# Changes to an antibody Fv against a cold-shock protein

Target cold-shock protein: MAKGTVDFFHERKGYGFIATDDADDDVFFHMEDIEGPDLEEGQDVEFDIDDAPKGPRASNLSRQ

Starting Fv: VH: QVQLVQSGAEVKKPGASVKVSCKASGYTFGKSQMHWVRQAPGQGLEWMGYISGPMDYTKYAQNFQDRVTMTRDTSISTAYMELSRLRSDDTAVYYCARTIKISGGRRVIAYWGQGTTVTVSS VL: DIVMSQSPSSLSASVGDRVTITCKSSQSLSGSSSGRNRLAWYQQKPGKSPKLLIYWASTRQSGVPDRFSGSGSGTDFTLTISSLQPEDFATYYCQQYYSGYTFGQGTKLEIK

The site spans target strands and loops, where Phe8 and Phe17 lie among acidic residues, including Asp7, Asp21, Asp25, Asp26, Glu41 and Asp44. Heavy CDR-H2 covers the phenylalanines, CDR-H3 reaches Asp7 and the loop from Thr20 to Asp26, and the light chain meets Glu41 through Asp44. Numbering is sequential along each chain. All structures and binding changes are computed predictions, not measurements.

## Light arginine 38 to phenylalanine

For this binder, the change is predicted to help binding greatly. In CDR-L1, arginine forms a salt bridge with target Asp44 and a hydrogen bond to the Gly42 backbone, whereas phenylalanine only grazes Thr5 and Gly42. The benefit may be indirect: although some other contacts disappear, the heavy Gly104 and light Ser32 backbones gain hydrogen bonds to target Thr20 and Asp44, respectively. This variant becomes the current lead.

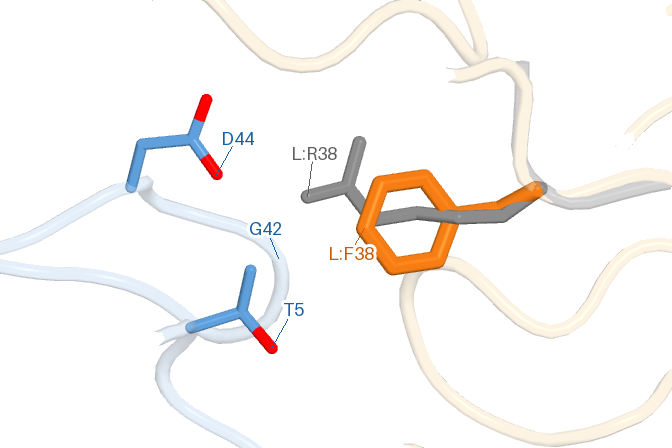
Light arginine 38 (gray) to phenylalanine (orange), with target Thr5, Gly42 and Asp44 (blue). Only one of the repeated predictions is pictured each time, with dashes for its possible hydrogen bonds; the discussion ignores those that don't recur across predictions.

## Heavy arginine 106 to serine, light serine 34 to leucine

Together, these changes sharply lower predicted affinity. In the current lead, heavy Arg106 pairs with target Asp7 and contacts Thr5 and Ala19, while light Ser34 hydrogen-bonds to target Asp44. The variant cannot be placed reliably, so blaming lost polar contacts is an inference.

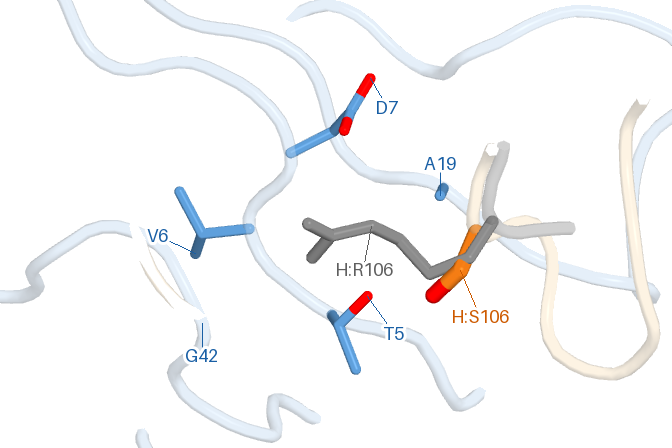
Heavy arginine 106 to serine, overlaid on the earlier pose, near target Thr5, Asp7 and Ala19.

## Heavy tyrosine 57 to arginine, heavy arginine 107 to lysine

We expect this variant to bind more strongly than the current lead. Heavy Arg57 keeps tyrosine's packing against target Phe8 and Phe17 and adds a salt bridge to Asp26. Heavy Lys107 preserves the bridges to target Asp7 and Asp26. Arginine's long, charged side chain plausibly suits an aromatic patch bordered by acids, though neither change is tested alone. Both are carried forward.

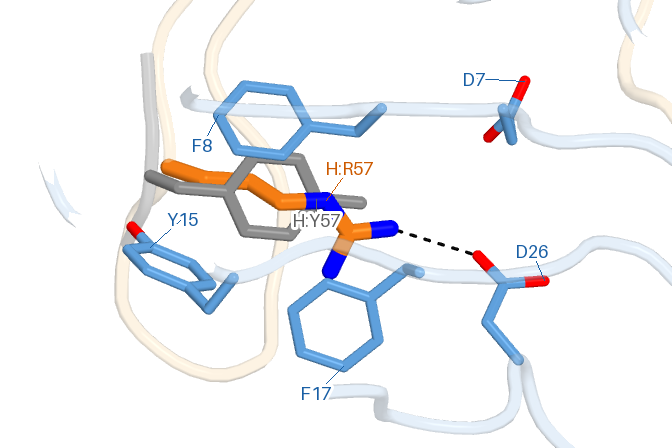
Heavy tyrosine 57 to arginine, near target Phe8, Phe17 and Asp26.

## Heavy glycine 104 to proline, heavy glycine 105 to threonine

This pair is predicted to hinder binding severely. Both CDR-H3 glycines hydrogen-bond through their backbones to target Asp21, and the first also to Thr20. No dependable pose emerges. Proline lacks a backbone hydrogen donor and threonine is branched, so either might disrupt this close approach.

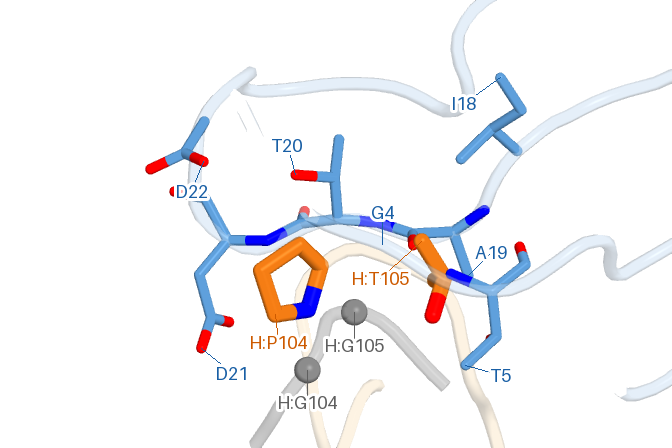
Heavy glycines 104 and 105 to proline and threonine, overlaid on the earlier pose, near target Thr20 and Asp21.

## Heavy tyrosine 50 to leucine, heavy proline 54 to phenylalanine

These CDR-H2 changes greatly lower modelled affinity. Leucine loses tyrosine's marginal contact with target Asp7 and Phe8, while phenylalanine, like proline, rests against Phe17. Neighbouring heavy Met55 loses its packing with target Tyr15 and Phe17, suggesting a disturbed loop fit.

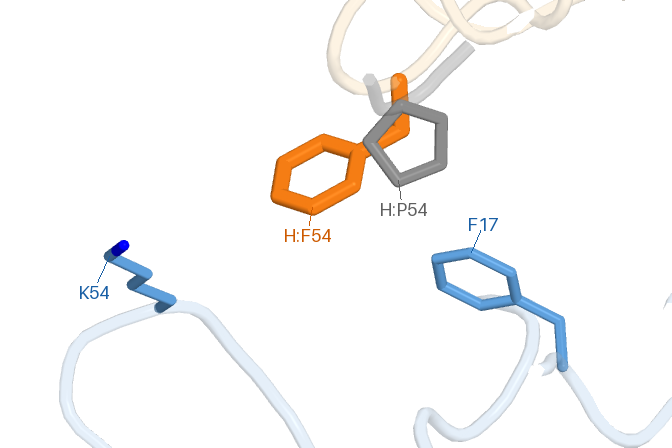
Heavy proline 54 to phenylalanine, near target Phe17 and Lys54.

## Heavy arginine 57 to tyrosine, heavy lysine 107 to leucine

We expect binding far weaker than the current lead's. Both original residues form salt bridges with target Asp26, and the lysine also with Asp7. The variant's placement is uncertain, but removing positive charge from this acidic patch is a likely cost.

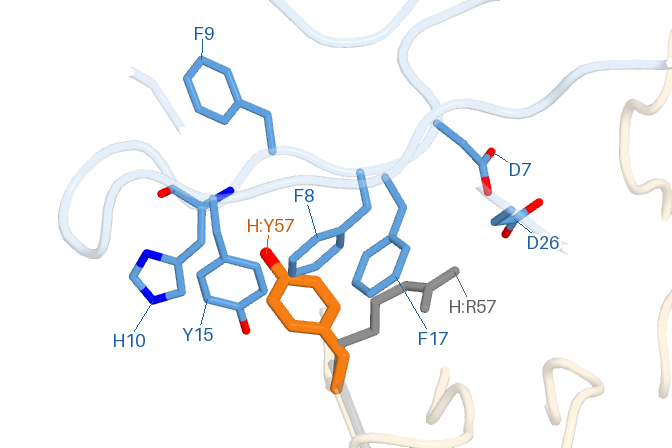
Heavy arginine 57 to tyrosine, overlaid on the earlier pose, near target Phe8, Phe17 and Asp26.

## Heavy glycine 105 to glutamine, light glycine 31 to isoleucine

These changes are predicted to hinder binding greatly. In the current lead, the heavy Gly105 backbone bonds to target Asp21, and light Gly31 just brushes target Asp44. Added side chains could distort either loop, but there is no trustworthy pose to show this.

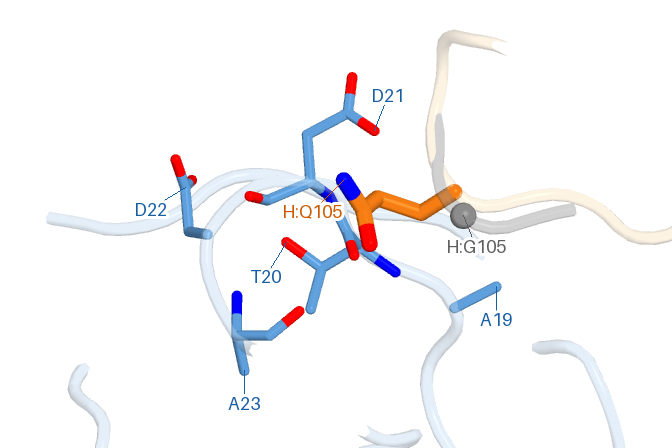
Heavy glycine 105 to glutamine, overlaid on the earlier pose, near target Thr20, Asp21 and Asp22.

## Heavy glycine 53 to serine, light glutamine 61 to glutamate

This pair raises predicted affinity. Neither original residue contacts the target steadily, nor does light Glu61 in CDR-L2. Heavy Ser53, however, hydrogen-bonds to target Asp25, which loses its bridge to heavy Lys31. Heavy Pro54 gains packing against target Asp25 and Asp26, and heavy Arg57 gains a bridge to target Asp7. A closer CDR-H2 fit may explain the gain, although the changes are not separated. Both join the current lead.

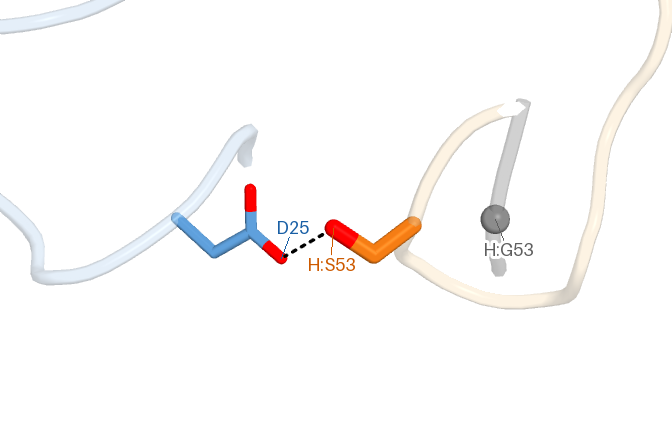
Heavy glycine 53 to serine, near target Asp25.

## Light tyrosine 97 to phenylalanine

We expect binding on par with the current lead's. Neither ring at this CDR-L3 position holds a steady target contact, so the hydroxyl appears dispensable. The change is not kept.

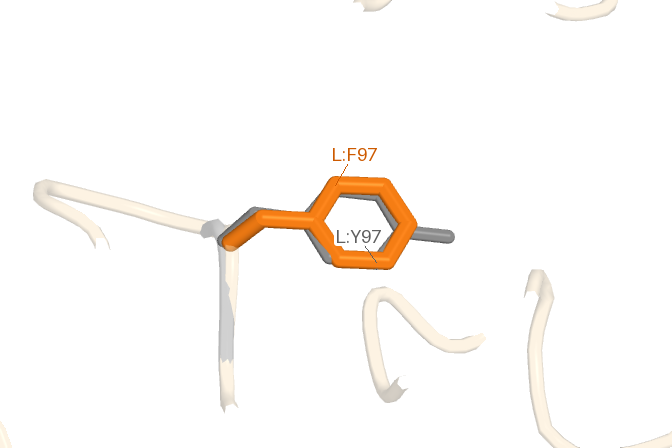
Light tyrosine 97 to phenylalanine, with no target residue close enough to draw.

## Heavy methionine 55 to tryptophan, light serine 99 to tyrosine

For this binder, the pair is predicted to hinder binding severely. Heavy Met55 lies against target Phe17, and light Ser99 hydrogen-bonds to target Glu41. Larger rings might crowd either spot, but the variant's binding geometry is unresolved.

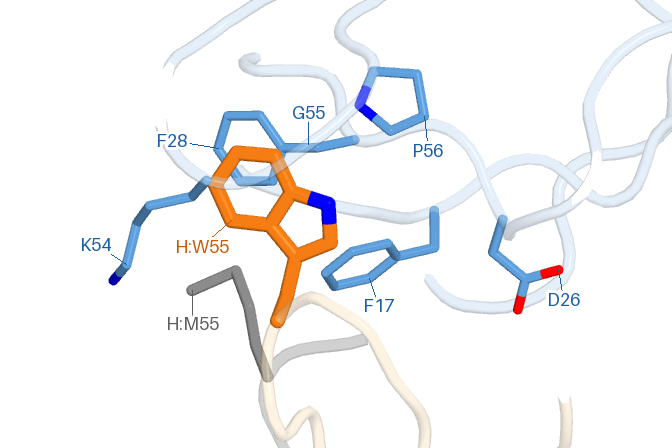
Heavy methionine 55 to tryptophan, near target Phe17 and Phe28.

## Heavy arginine 57 to tyrosine, light serine 99 to tyrosine

These changes lower computed affinity. Heavy Tyr57 still covers target Phe8 and Phe17, but a hydrogen bond to Asp26 replaces the bridges to Asp7 and Asp26. Light Tyr99 packs against target Glu41 instead of hydrogen-bonding to it. Both exchanges plausibly serve these acids less well.

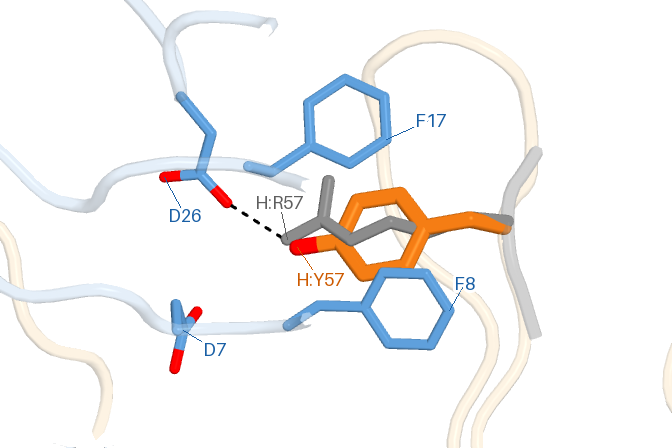
Heavy arginine 57 to tyrosine, near target Asp7, Phe8, Phe17 and Asp26.

## Heavy methionine 55 to glutamine, heavy threonine 58 to valine

We expect this variant to bind about as well as the current lead. Glutamine, similar in length to methionine, keeps the packing against target Phe17, and valine, like threonine, only skims Phe8. Neither change is retained.

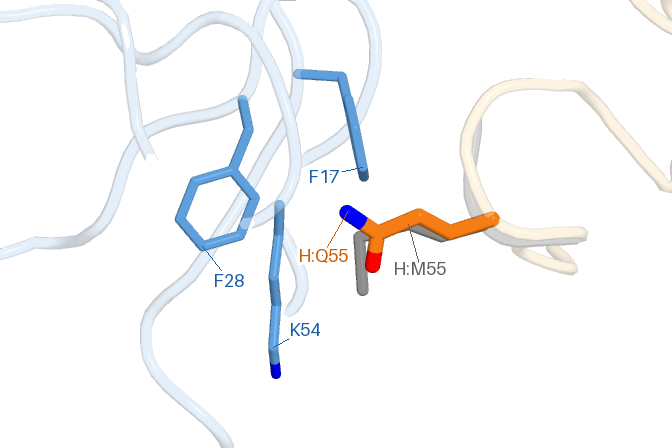
Heavy methionine 55 to glutamine, near target Phe17, Phe28 and Lys54.

## Heavy lysine 107 to tyrosine

This change is predicted to hinder binding greatly. Tyrosine packs against target Asp7, Ala19 and Asp26, but replaces the Asp26 salt bridge with a hydrogen bond. Heavy Ser53 and Pro54 also lose their contacts with target Asp25. New contacts apparently cannot offset the lost charge and altered CDR-H2 fit.

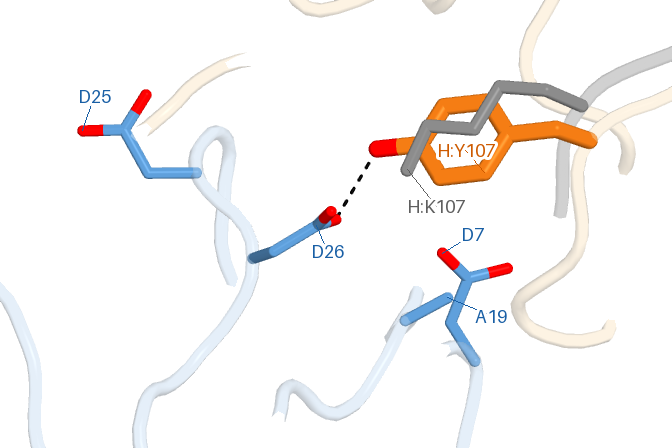
Heavy lysine 107 to tyrosine, near target Asp7, Ala19, Asp25 and Asp26.

## Heavy proline 54 to valine, light phenylalanine 38 to arginine

This pair sharply lowers modelled affinity. Valine keeps proline's contact with target Phe17 but loses Asp25 and Asp26, and heavy Ser53 loses its hydrogen bond. Light Arg38 regains its bonds to target Gly42 and Asp44, yet arginine is also disfavored in the earlier comparison at this position. Either change may contribute.

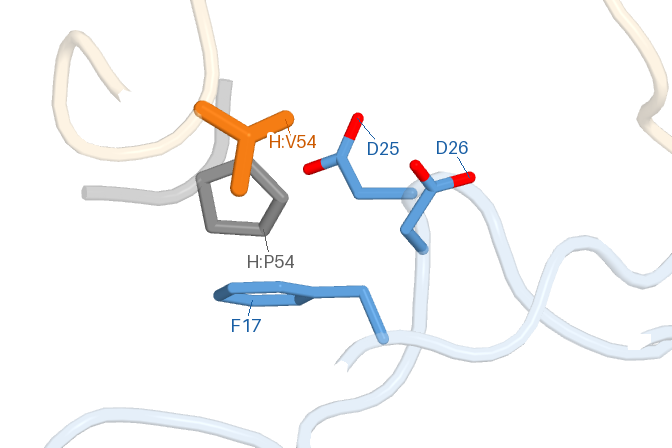
Heavy proline 54 to valine, near target Phe17, Asp25 and Asp26.

## Heavy serine 53 to histidine, heavy glycine 104 to tyrosine

We expect binding comparable to the current lead's. Histidine preserves the hydrogen bond to target Asp25. Tyrosine keeps the backbone bond to target Asp21, though not to Thr20, suggesting that heavy position 104 can accommodate a large side chain. The current lead stands.

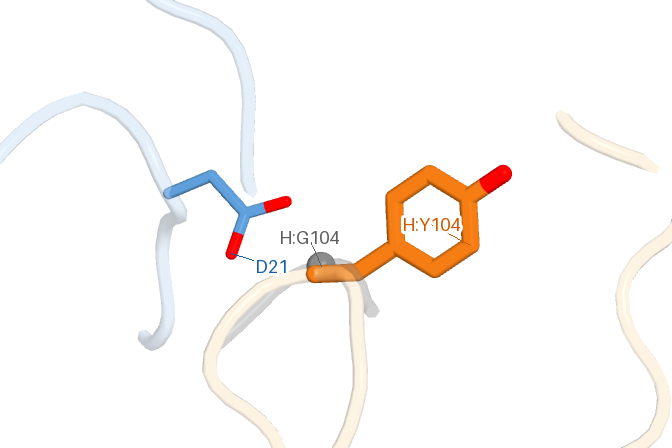
Heavy glycine 104 to tyrosine, near target Asp21.

## Heavy arginine 106 to tyrosine

This change is predicted to hinder binding severely. Tyrosine keeps arginine's packing against target Ala19 and also lies against Thr5 and Asp7, but cannot form the Asp7 salt bridge. Charge here seems important, even though heavy Lys107 picks up a bridge to that aspartate.

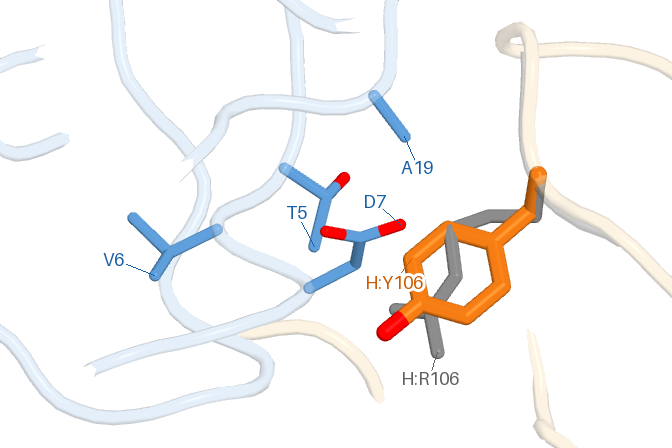
Heavy arginine 106 to tyrosine, near target Thr5, Asp7 and Ala19.

## The final design and what the target favors

The best design combines light arginine 38 to phenylalanine and glutamine 61 to glutamate with heavy glycine 53 to serine, tyrosine 57 to arginine and arginine 107 to lysine. Its interface is modelled confidently, and its predicted binding is far stronger than the starting Fv's.

Final Fv: VH: QVQLVQSGAEVKKPGASVKVSCKASGYTFGKSQMHWVRQAPGQGLEWMGYISSPMDRTKYAQNFQDRVTMTRDTSISTAYMELSRLRSDDTAVYYCARTIKISGGRKVIAYWGQGTTVTVSS VL: DIVMSQSPSSLSASVGDRVTITCKSSQSLSGSSSGRNFLAWYQQKPGKSPKLLIYWASTRESGVPDRFSGSGSGTDFTLTISSLQPEDFATYYCQQYYSGYTFGQGTKLEIK

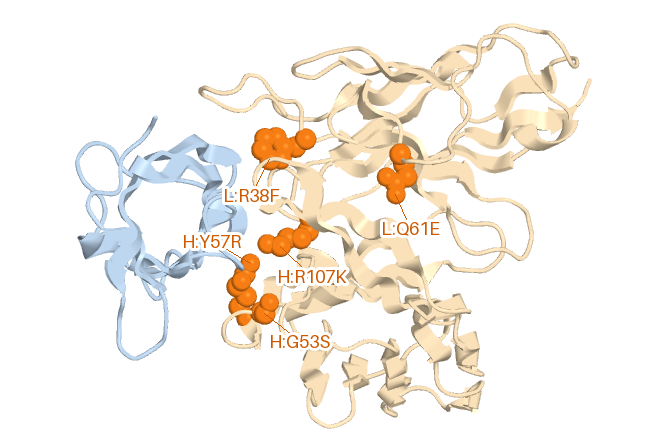
The final complex, with the target pale blue, the binder pale orange and side chains that differ from the start as orange spheres.

The predictions favor positive side chains facing target Asp7 and Asp26: arginine at heavy 57 and 106, and lysine or arginine at heavy 107. In CDR-H2, they favor a hydrogen-bonding residue at heavy 53 for target Asp25, with proline at heavy 54 and a flexible methionine or glutamine at heavy 55 against target Phe17. The CDR-H3 backbone needs to reach target Asp21, and glycine is the safer choice at heavy 105, although its replacements occur only in pairs. On the light chain, phenylalanine is preferred to arginine at 38, while serines 32 to 34 and 99 supply hydrogen bonds to target Asp44 and Glu41, respectively.

Above all, the predictions argue against trading the charge at heavy 106 or 107 for aromatic packing. With less certainty, since the evidence comes from paired changes, they also disfavor proline at heavy 104 and bulky rings at heavy 54, heavy 55 and light 99.